The starting design was a 112-residue nanobody that sat against a bacterial GNAT family N-acetyltransferase, using all three CDRs and a little framework. All structures and outcomes described here came from model predictions, not from experiments.

Target sequence: MLSVTRLHTDRLIGTSLSAEDFDDLCNMHQEPRVMATLGGLRSAEQTQRFLRENLDHWEKYGYGIWVFRDQTAKRFVGRGGLRNVTLGDKNEVEVVYAVMAEFWNKGVATEIATVSLKVAFERVGMENIVAFTLPTNWPSRRVMEKVGLRYERDIDHAGLPHVLYRIKREKYRIA

Starting nanobody: EVQLVESGGGLVQAGGSLRLSCVASGINLELSILAWYRQPPGNERDWVATIYQDIRRYADSVKGRFTVSRDNAKNTLYLQMNSLEPEDTATYYCWDYFLDIWGQGTLVTVSS

Predicted structure:
Amino acid sequence: MLSVTRLHTDRLIGTSLSAEDFDDLCNMHQEPRVMATLGGLRSAEQTQRFLRENLDHWEKYGYGIWVFRDQTAKRFVGRGGLRNVTLGDKNEVEVVYAVMAEFWNKGVATEIATVSLKVAFERVGMENIVAFTLPTNWPSRRVMEKVGLRYERDIDHAGLPHVLYRIKREKYRIA
Amino acid sequence: EVQLVESGGGLVQAGGSLRLSCVASGINLELSILAWYRQPPGNERDWVATIYQDIRRYADSVKGRFTVSRDNAKNTLYLQMNSLEPEDTATYYCWDYFLDIWGQGTLVTVSS
Repeated sequence: MLSVTRLHTDRLIGTSLSAEDFDDLCNMHQEPRVMATLGGLRSAEQTQRFLRENLDHWEKYGYGIWVFRDQTAKRFVGRGGLRNVTLGDKNEVEVVYAVMAEFWNKGVATEIATVSLKVAFERVGMENIVAFTLPTNWPSRRVMEKVGLRYERDIDHAGLPHVLYRIKREKYRIA
Repeated sequence: EVQLVESGGGLVQAGGSLRLSCVASGINLELSILAWYRQPPGNERDWVATIYQDIRRYADSVKGRFTVSRDNAKNTLYLQMNSLEPEDTATYYCWDYFLDIWGQGTLVTVSS
């Protein structure tokens, strides 16, 4: 499996998550608008746990969460990437993204998701990528649609109804 | 410090009631998805109930008998268990979805 640790988009540089990102992650996890849909503010201890778990994911799979910075000022913009998840009895890989509020409504989440899918399909060679969210999370659903995921079915996840979207490798290559 | 601590388990006769508590330190209960799971002896953990904002969901096996609730002022999640059956015997855990953390569990034993 090839590891992809540095990514470029039109406006962003993505680097694989590292311990050096701790302060930026702490700042993100203390932003109420960002964290309102992620369970609320996280302490430094909770952020350290997030960092450790996602570093372990990189070690195990050779892919994971990248941190993204703008290309010019190198300001922290957000985090996103690919995570293994079990849905029912099936193992899936989900695309995830979270963006600092000052960068909302500028297509940044779409850029992060797009480059993550490129890694998944072109570098890792995955067959499927999913995303799922609460039905009322229309902003996330719109990002999923913009990057080519299509609604597949409703699922119960964590005891709550979620909507599941999928993109298959054959659909990605045609676009 | 972030942790979930369950309490309120014990021995109860079939048909009885218990109320479990989960004190959720460092967690915003209104913004979190919180759930109860149970692990019967020798079995895997099974989902029991979930609470998120105004939404409450229950496994079919407990609907009408169990009620999940929270008290934000006490930062505590509750599971009220009524009409207990021997099949409800299990270690009960609370769980936070976003943080993916579990409590240590509290044992409930329902005698016939």

Numbering is sequential along each chain, and every replacement was in the binder. On one side of the interface, binder I33, W47, T50, Y52, I55, R57, W95 and Y97 gathered around target residues 156–160. In the middle, binder L31 and F98 covered the target's 37–40 loop. On the other side, binder V2, G26 and residues 99–101 met the target helix carrying Q46 and R49.

Round 1 evaluated R57->N and I101->L, and the predicted effect on binding was favorable. In CDR2, N57 gave up arginine's salt bridge to target D156 but kept the hydrogen bond to the target's G159 backbone. In CDR3, L101 lay against target R49 as isoleucine had, and binder Y97 gained a hydrogen bond to target H162. The salt bridge thus appeared dispensable, and the pair became the running best.

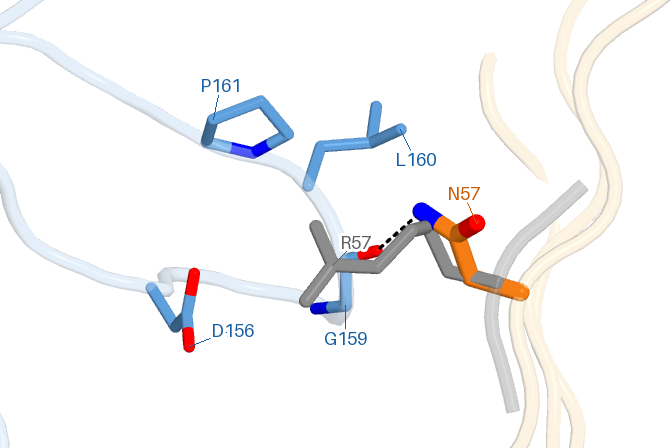
R57->N (old side chain gray, new orange) near target D156, G159 and L160 (blue). Dashes in these pictures mark polar contacts in a single prediction; the description keeps to bonds found in a majority of the models.

In round 2, where Y52->R, Y97->R, F98->Y and L101->P were made, predicted affinity fell sharply. The variant could not be placed reliably. Binder Y52 had contacted target L134 and L160, and Y97 had met target H157, A158 and H162. Arginines may have suited these largely uncharged surfaces poorly, but the four replacements could not be separated.

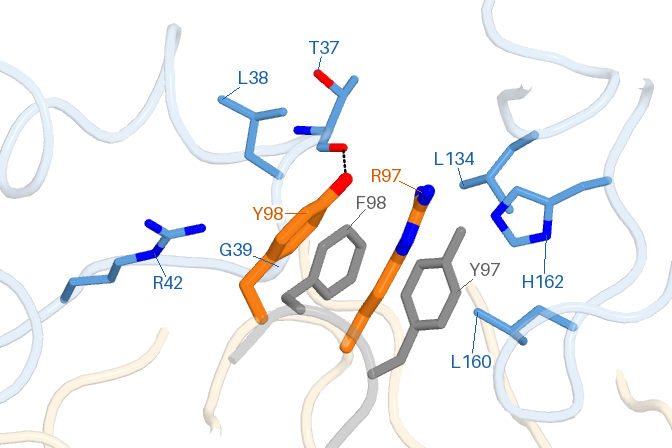
Y97->R and F98->Y with target T37, L38, G39 and H162.

Modelled binding under T50->Y and Y97->M, in round 3, was severely impaired. No dependable pose emerged. The small T50 of CDR2 had hydrogen-bonded to the target's A158 backbone, where tyrosine might not fit, and methionine could not reproduce Y97's hydrogen bond to target H162.

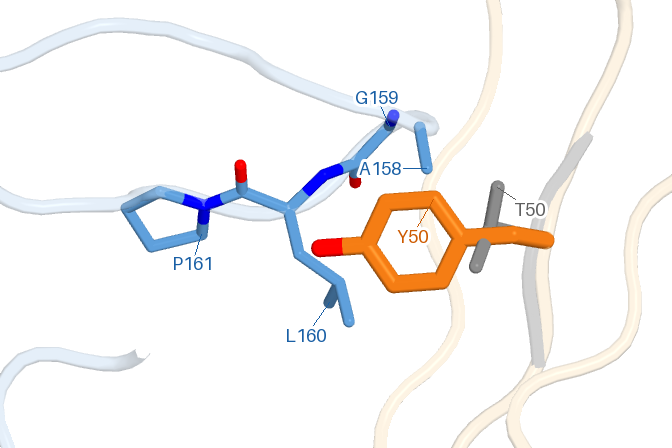
T50->Y, overlaid on the earlier pose, beside target A158, G159 and L160.

Per the model, binding after Y52->K and L99->F in round 4 moved far downward from the running best. The binding mode became uncertain. Lysine may have brought an unwelcome charge to target L134 and L160, or phenylalanine may have crowded the place where binder L99 had met target R42 and R49.

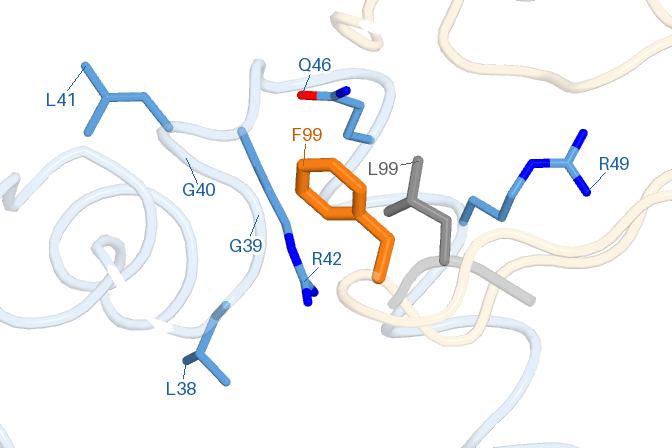
L99->F near target R42, Q46 and R49.

Round 5's variant, N28->S with L101->S, had a predicted affinity similar to the running best and was not kept. Binder position 28, in CDR1, only grazed the target either way. S101 exchanged nonpolar contact with target R49 for a hydrogen bond, while binder V2 lost touch with target Q46. Arginine offers both a hydrocarbon stem and a polar tip, which may explain why either partner served.

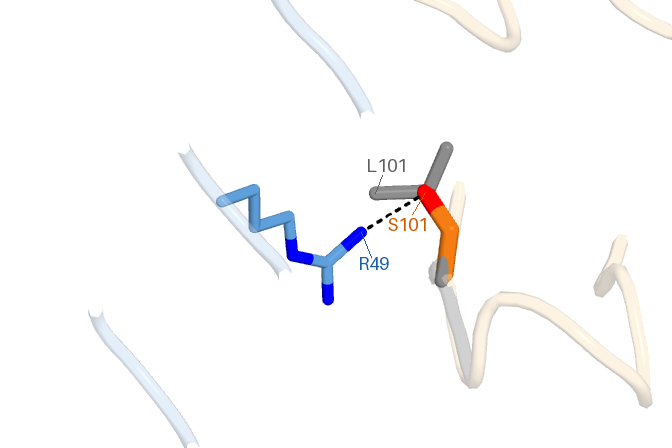
L101->S beside target R49.

Round 6 tested L31->N and L99->V, and the computed call was unfavorable. In CDR1, N31 hardly reached target G39 and G40, which leucine had covered. The shorter V99 kept the backbone hydrogen bond to target R49 but lost target R42. Binder G26 shifted its backbone hydrogen bond from target Q46 to S43, and new contacts from binder V2 and I27 apparently did not compensate.

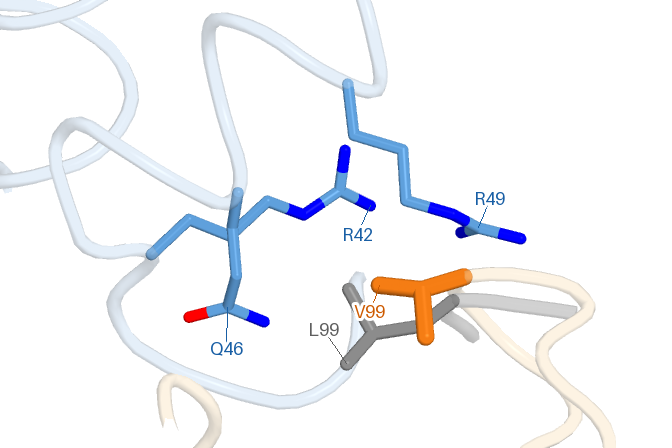
L99->V with target R42, Q46 and R49.

With Y97->T and F98->T in round 7, expected affinity dropped steeply. The model settled on no clear arrangement. Both aromatic rings were gone from this part of CDR3, and threonines were probably too short to reach target H157 and H162 or to cover target T37, L38 and G39.

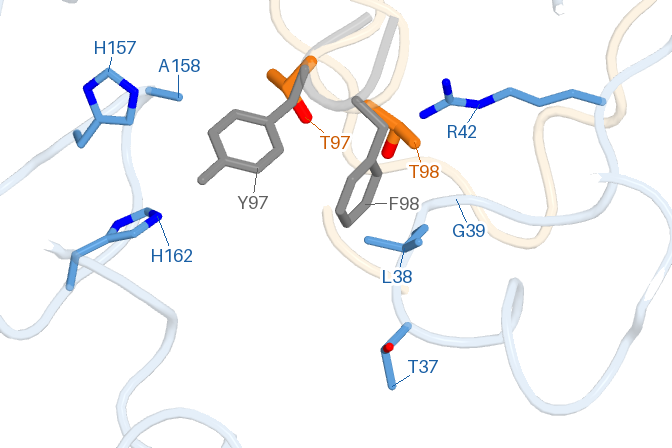
Y97->T and F98->T, overlaid on the earlier pose, near target T37–G39, H157 and H162.

Predicted binding under round 8's G26->S and S32->G was improved. Binder S26 retained the backbone hydrogen bond to target Q46, position 32 still only brushed target G39, and binder V2 gained contact with target E45. These small differences did not clearly explain the gain, though CDR1 flexibility may have changed. Both replacements were carried forward.

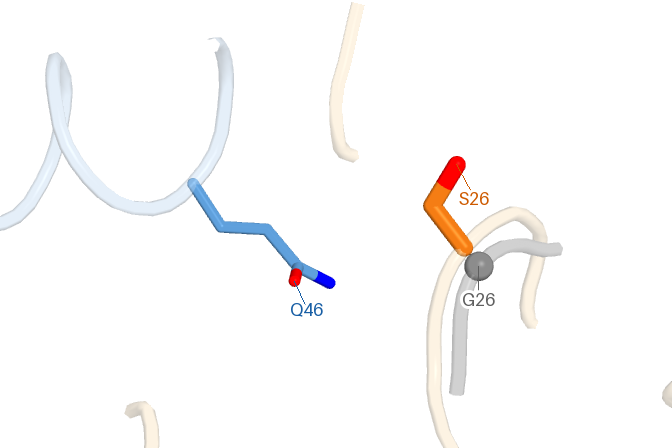
G26->S beside target Q46.

After N57->H and F98->P in round 9, modelled binding moved far downward. The complex had no trustworthy geometry. Proline removed the ring that had rested on target T37–G39 and would have constrained CDR3, while histidine may have disturbed the hydrogen bond to target G159.

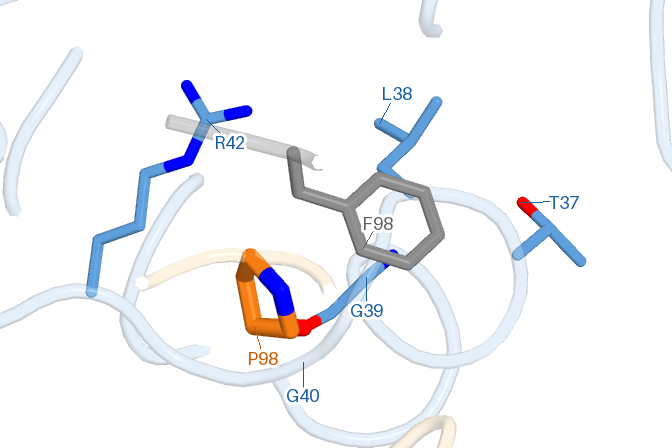
F98->P against target T37, L38, G39 and G40.

The round 10 variant, I27->N with F98->I, had a much lower predicted affinity. Its placement was unresolved. Binder I27 had only skimmed target Q46, which pointed toward position 98, where branched isoleucine may not have replaced a flat ring over the target's 37–39 stretch. An effect of N27 on the shape of CDR1 remained possible.

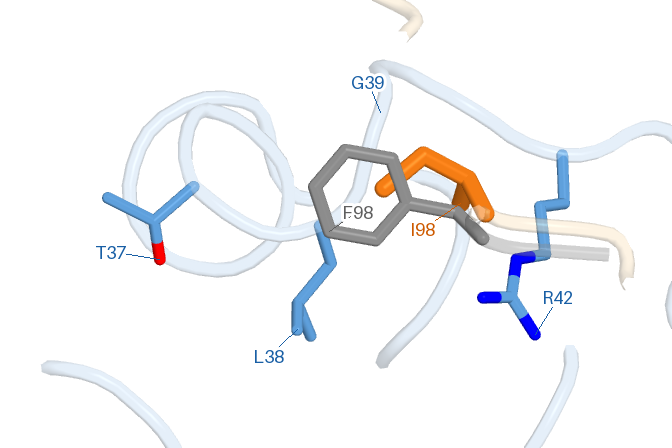
F98->I, overlaid on the earlier pose, near target T37, L38 and G39.

Round 11 evaluated L31->A, F98->Y, L99->F and L101->I, and the prediction was strongly unfavorable. No convincing complex formed. Binder I101 had been accommodated at the start, so the likelier causes were reduced cover of target G39 and G40 by alanine or added bulk at binder positions 98 and 99.

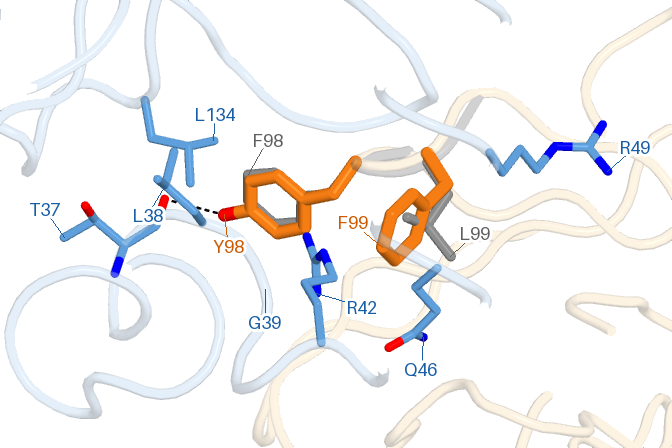
F98->Y and L99->F with target T37–G39, R42, Q46 and R49.

Where N57->S and L99->Q were made, in round 12, predicted affinity was about preserved. Binder S57 still hydrogen-bonded to the target's G159 backbone, and Q99 added contact with target Q46 while retaining R42 and R49. Binder T50 and Y97 lost contact with target G159 and A158, respectively, perhaps offsetting that addition. The running best stood.

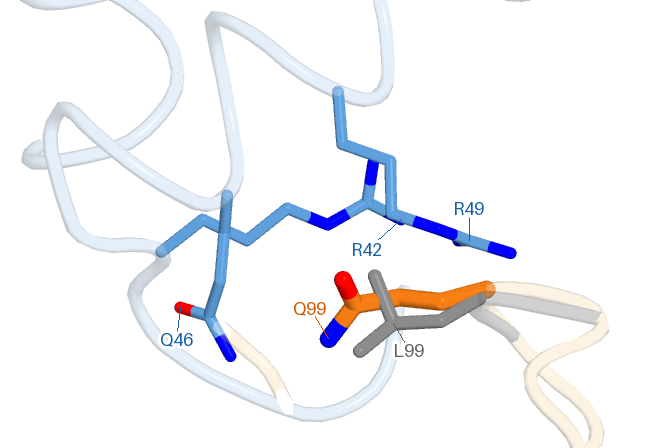
L99->Q among target R42, Q46 and R49.

Computed binding under T50->N and D100->Y in round 13 was greatly impaired. The nanobody's position was left in doubt. Asparagine may have fitted target A158–L160 less closely than threonine. Binder D100 had bonded to target R49 through its backbone, but its negative charge may also have suited that neighborhood better than a bulky ring.

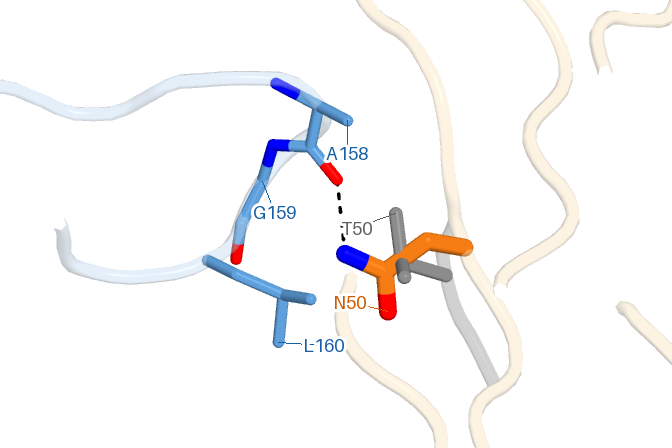
T50->N beside target A158, G159 and L160.

Per the model, Y97->N and L99->E in round 14 sent binding far downward. No pose was well supported. Glutamate might have complemented target R42 and R49, but any such benefit did not rescue a variant lacking the tyrosine against target H157 and H162.

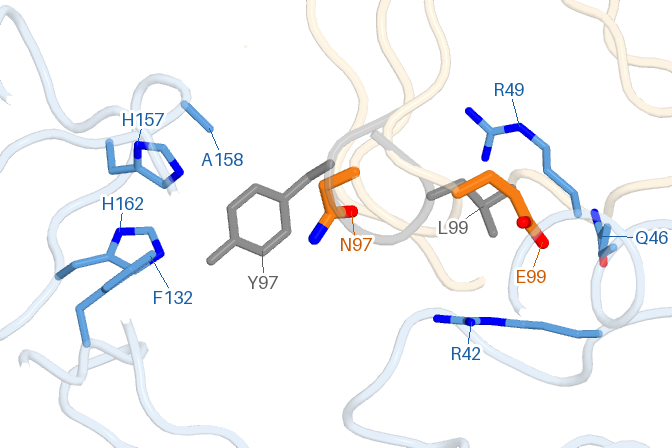
Y97->N and L99->E, overlaid on the earlier pose, with target R42, R49, H157 and H162.

Round 15's variant, I33->H with Y97->S, had a far lower expected affinity. It too lacked a reliable pose. Histidine put a polar ring in CDR1 where isoleucine had touched target L160, and serine, despite its hydroxyl, probably could not span the distance to target H162.

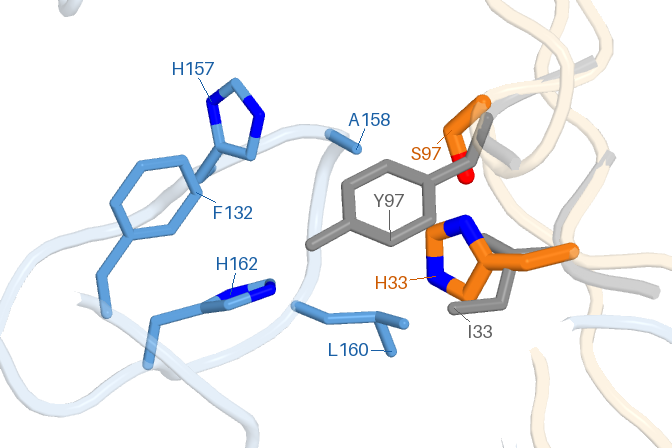
Y97->S and I33->H, overlaid on the earlier pose, near target H157, L160 and H162.

Round 16 evaluated N28->D, N57->T, L99->Q and L101->M, and the predicted effect was favorable. Binder D28 stayed peripheral, T57 kept the hydrogen bond to target G159, Q99 again added target Q46, and M101 rested on target R49. Binder T50 lost contact with target G159. Because Q99 had also appeared in a neutral variant, it could not be credited alone. All four were carried forward.

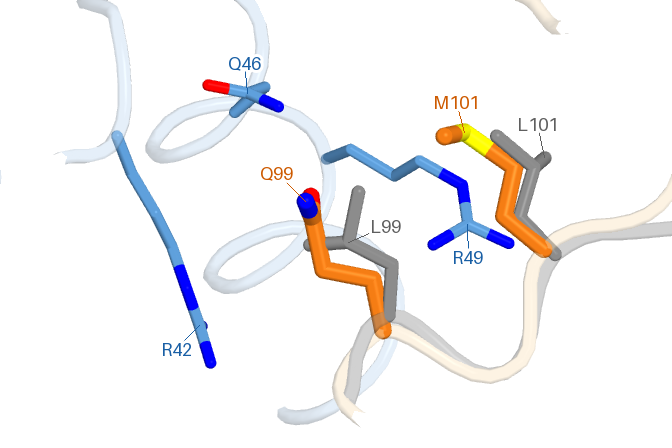
L99->Q and L101->M with target R42, Q46 and R49.

With Y52->L and I55->L in round 17, modelled affinity was essentially preserved, and the running best was unchanged. Binder L52 kept target L160 but lost L134, while position 55 remained at the fringe of target L160. Together with the arginine and lysine variants, this suggested that position 52 needed hydrophobic character more than a ring.

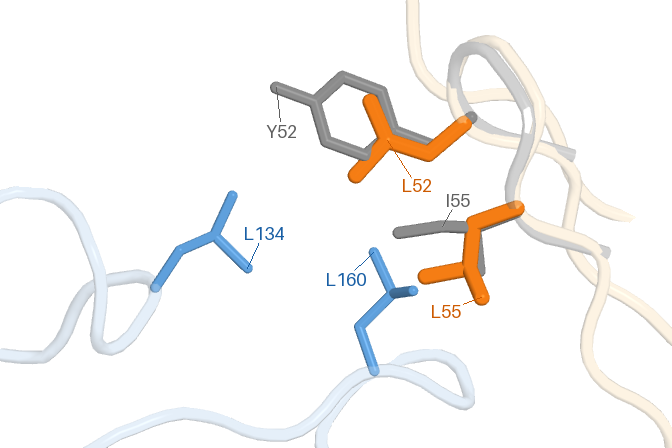
Y52->L and I55->L near target L134 and L160.

The best design overall was that of round 16, which had a confidently modelled interface and was predicted to bind far better than the start. It carried G26->S, N28->D, S32->G, R57->T, L99->Q and I101->M.

Final nanobody: EVQLVESGGGLVQAGGSLRLSCVASSIDLELGILAWYRQPPGNERDWVATIYQDIRTYADSVKGRFTVSRDNAKNTLYLQMNSLEPEDTATYYCWDYFQDMWGQGTLVTVSS

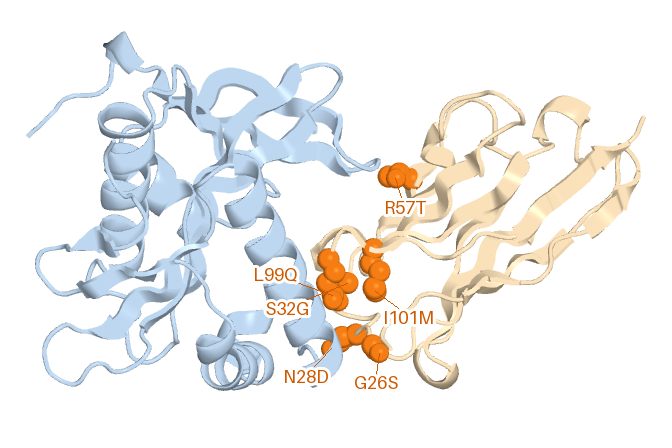
The final complex, with the target pale blue, the binder pale orange and side chains differing from the start as orange spheres.

The predictions favored keeping binder Y97 against target H157 and H162, F98 and L31 over the target's 37–40 loop, and the compact T50 at the target's A158 backbone. They also favored hydrophobic side chains at binder positions 33 and 52 beside target L160, and a small polar residue at 57 bonding to target G159. Along the target helix, leucine or glutamine at binder 99 reached R42, the backbones of 26, 99 and 100 bonded to Q46 or R49, and 101 accepted leucine, methionine or serine. The predictions disfavored variants that replaced Y97, F98, T50 or D100, shrank L31 or made it polar, charged position 52, or put phenylalanine at 99. Since every round combined replacements, these preferences were inferences, best supported at binder positions 97 and 98.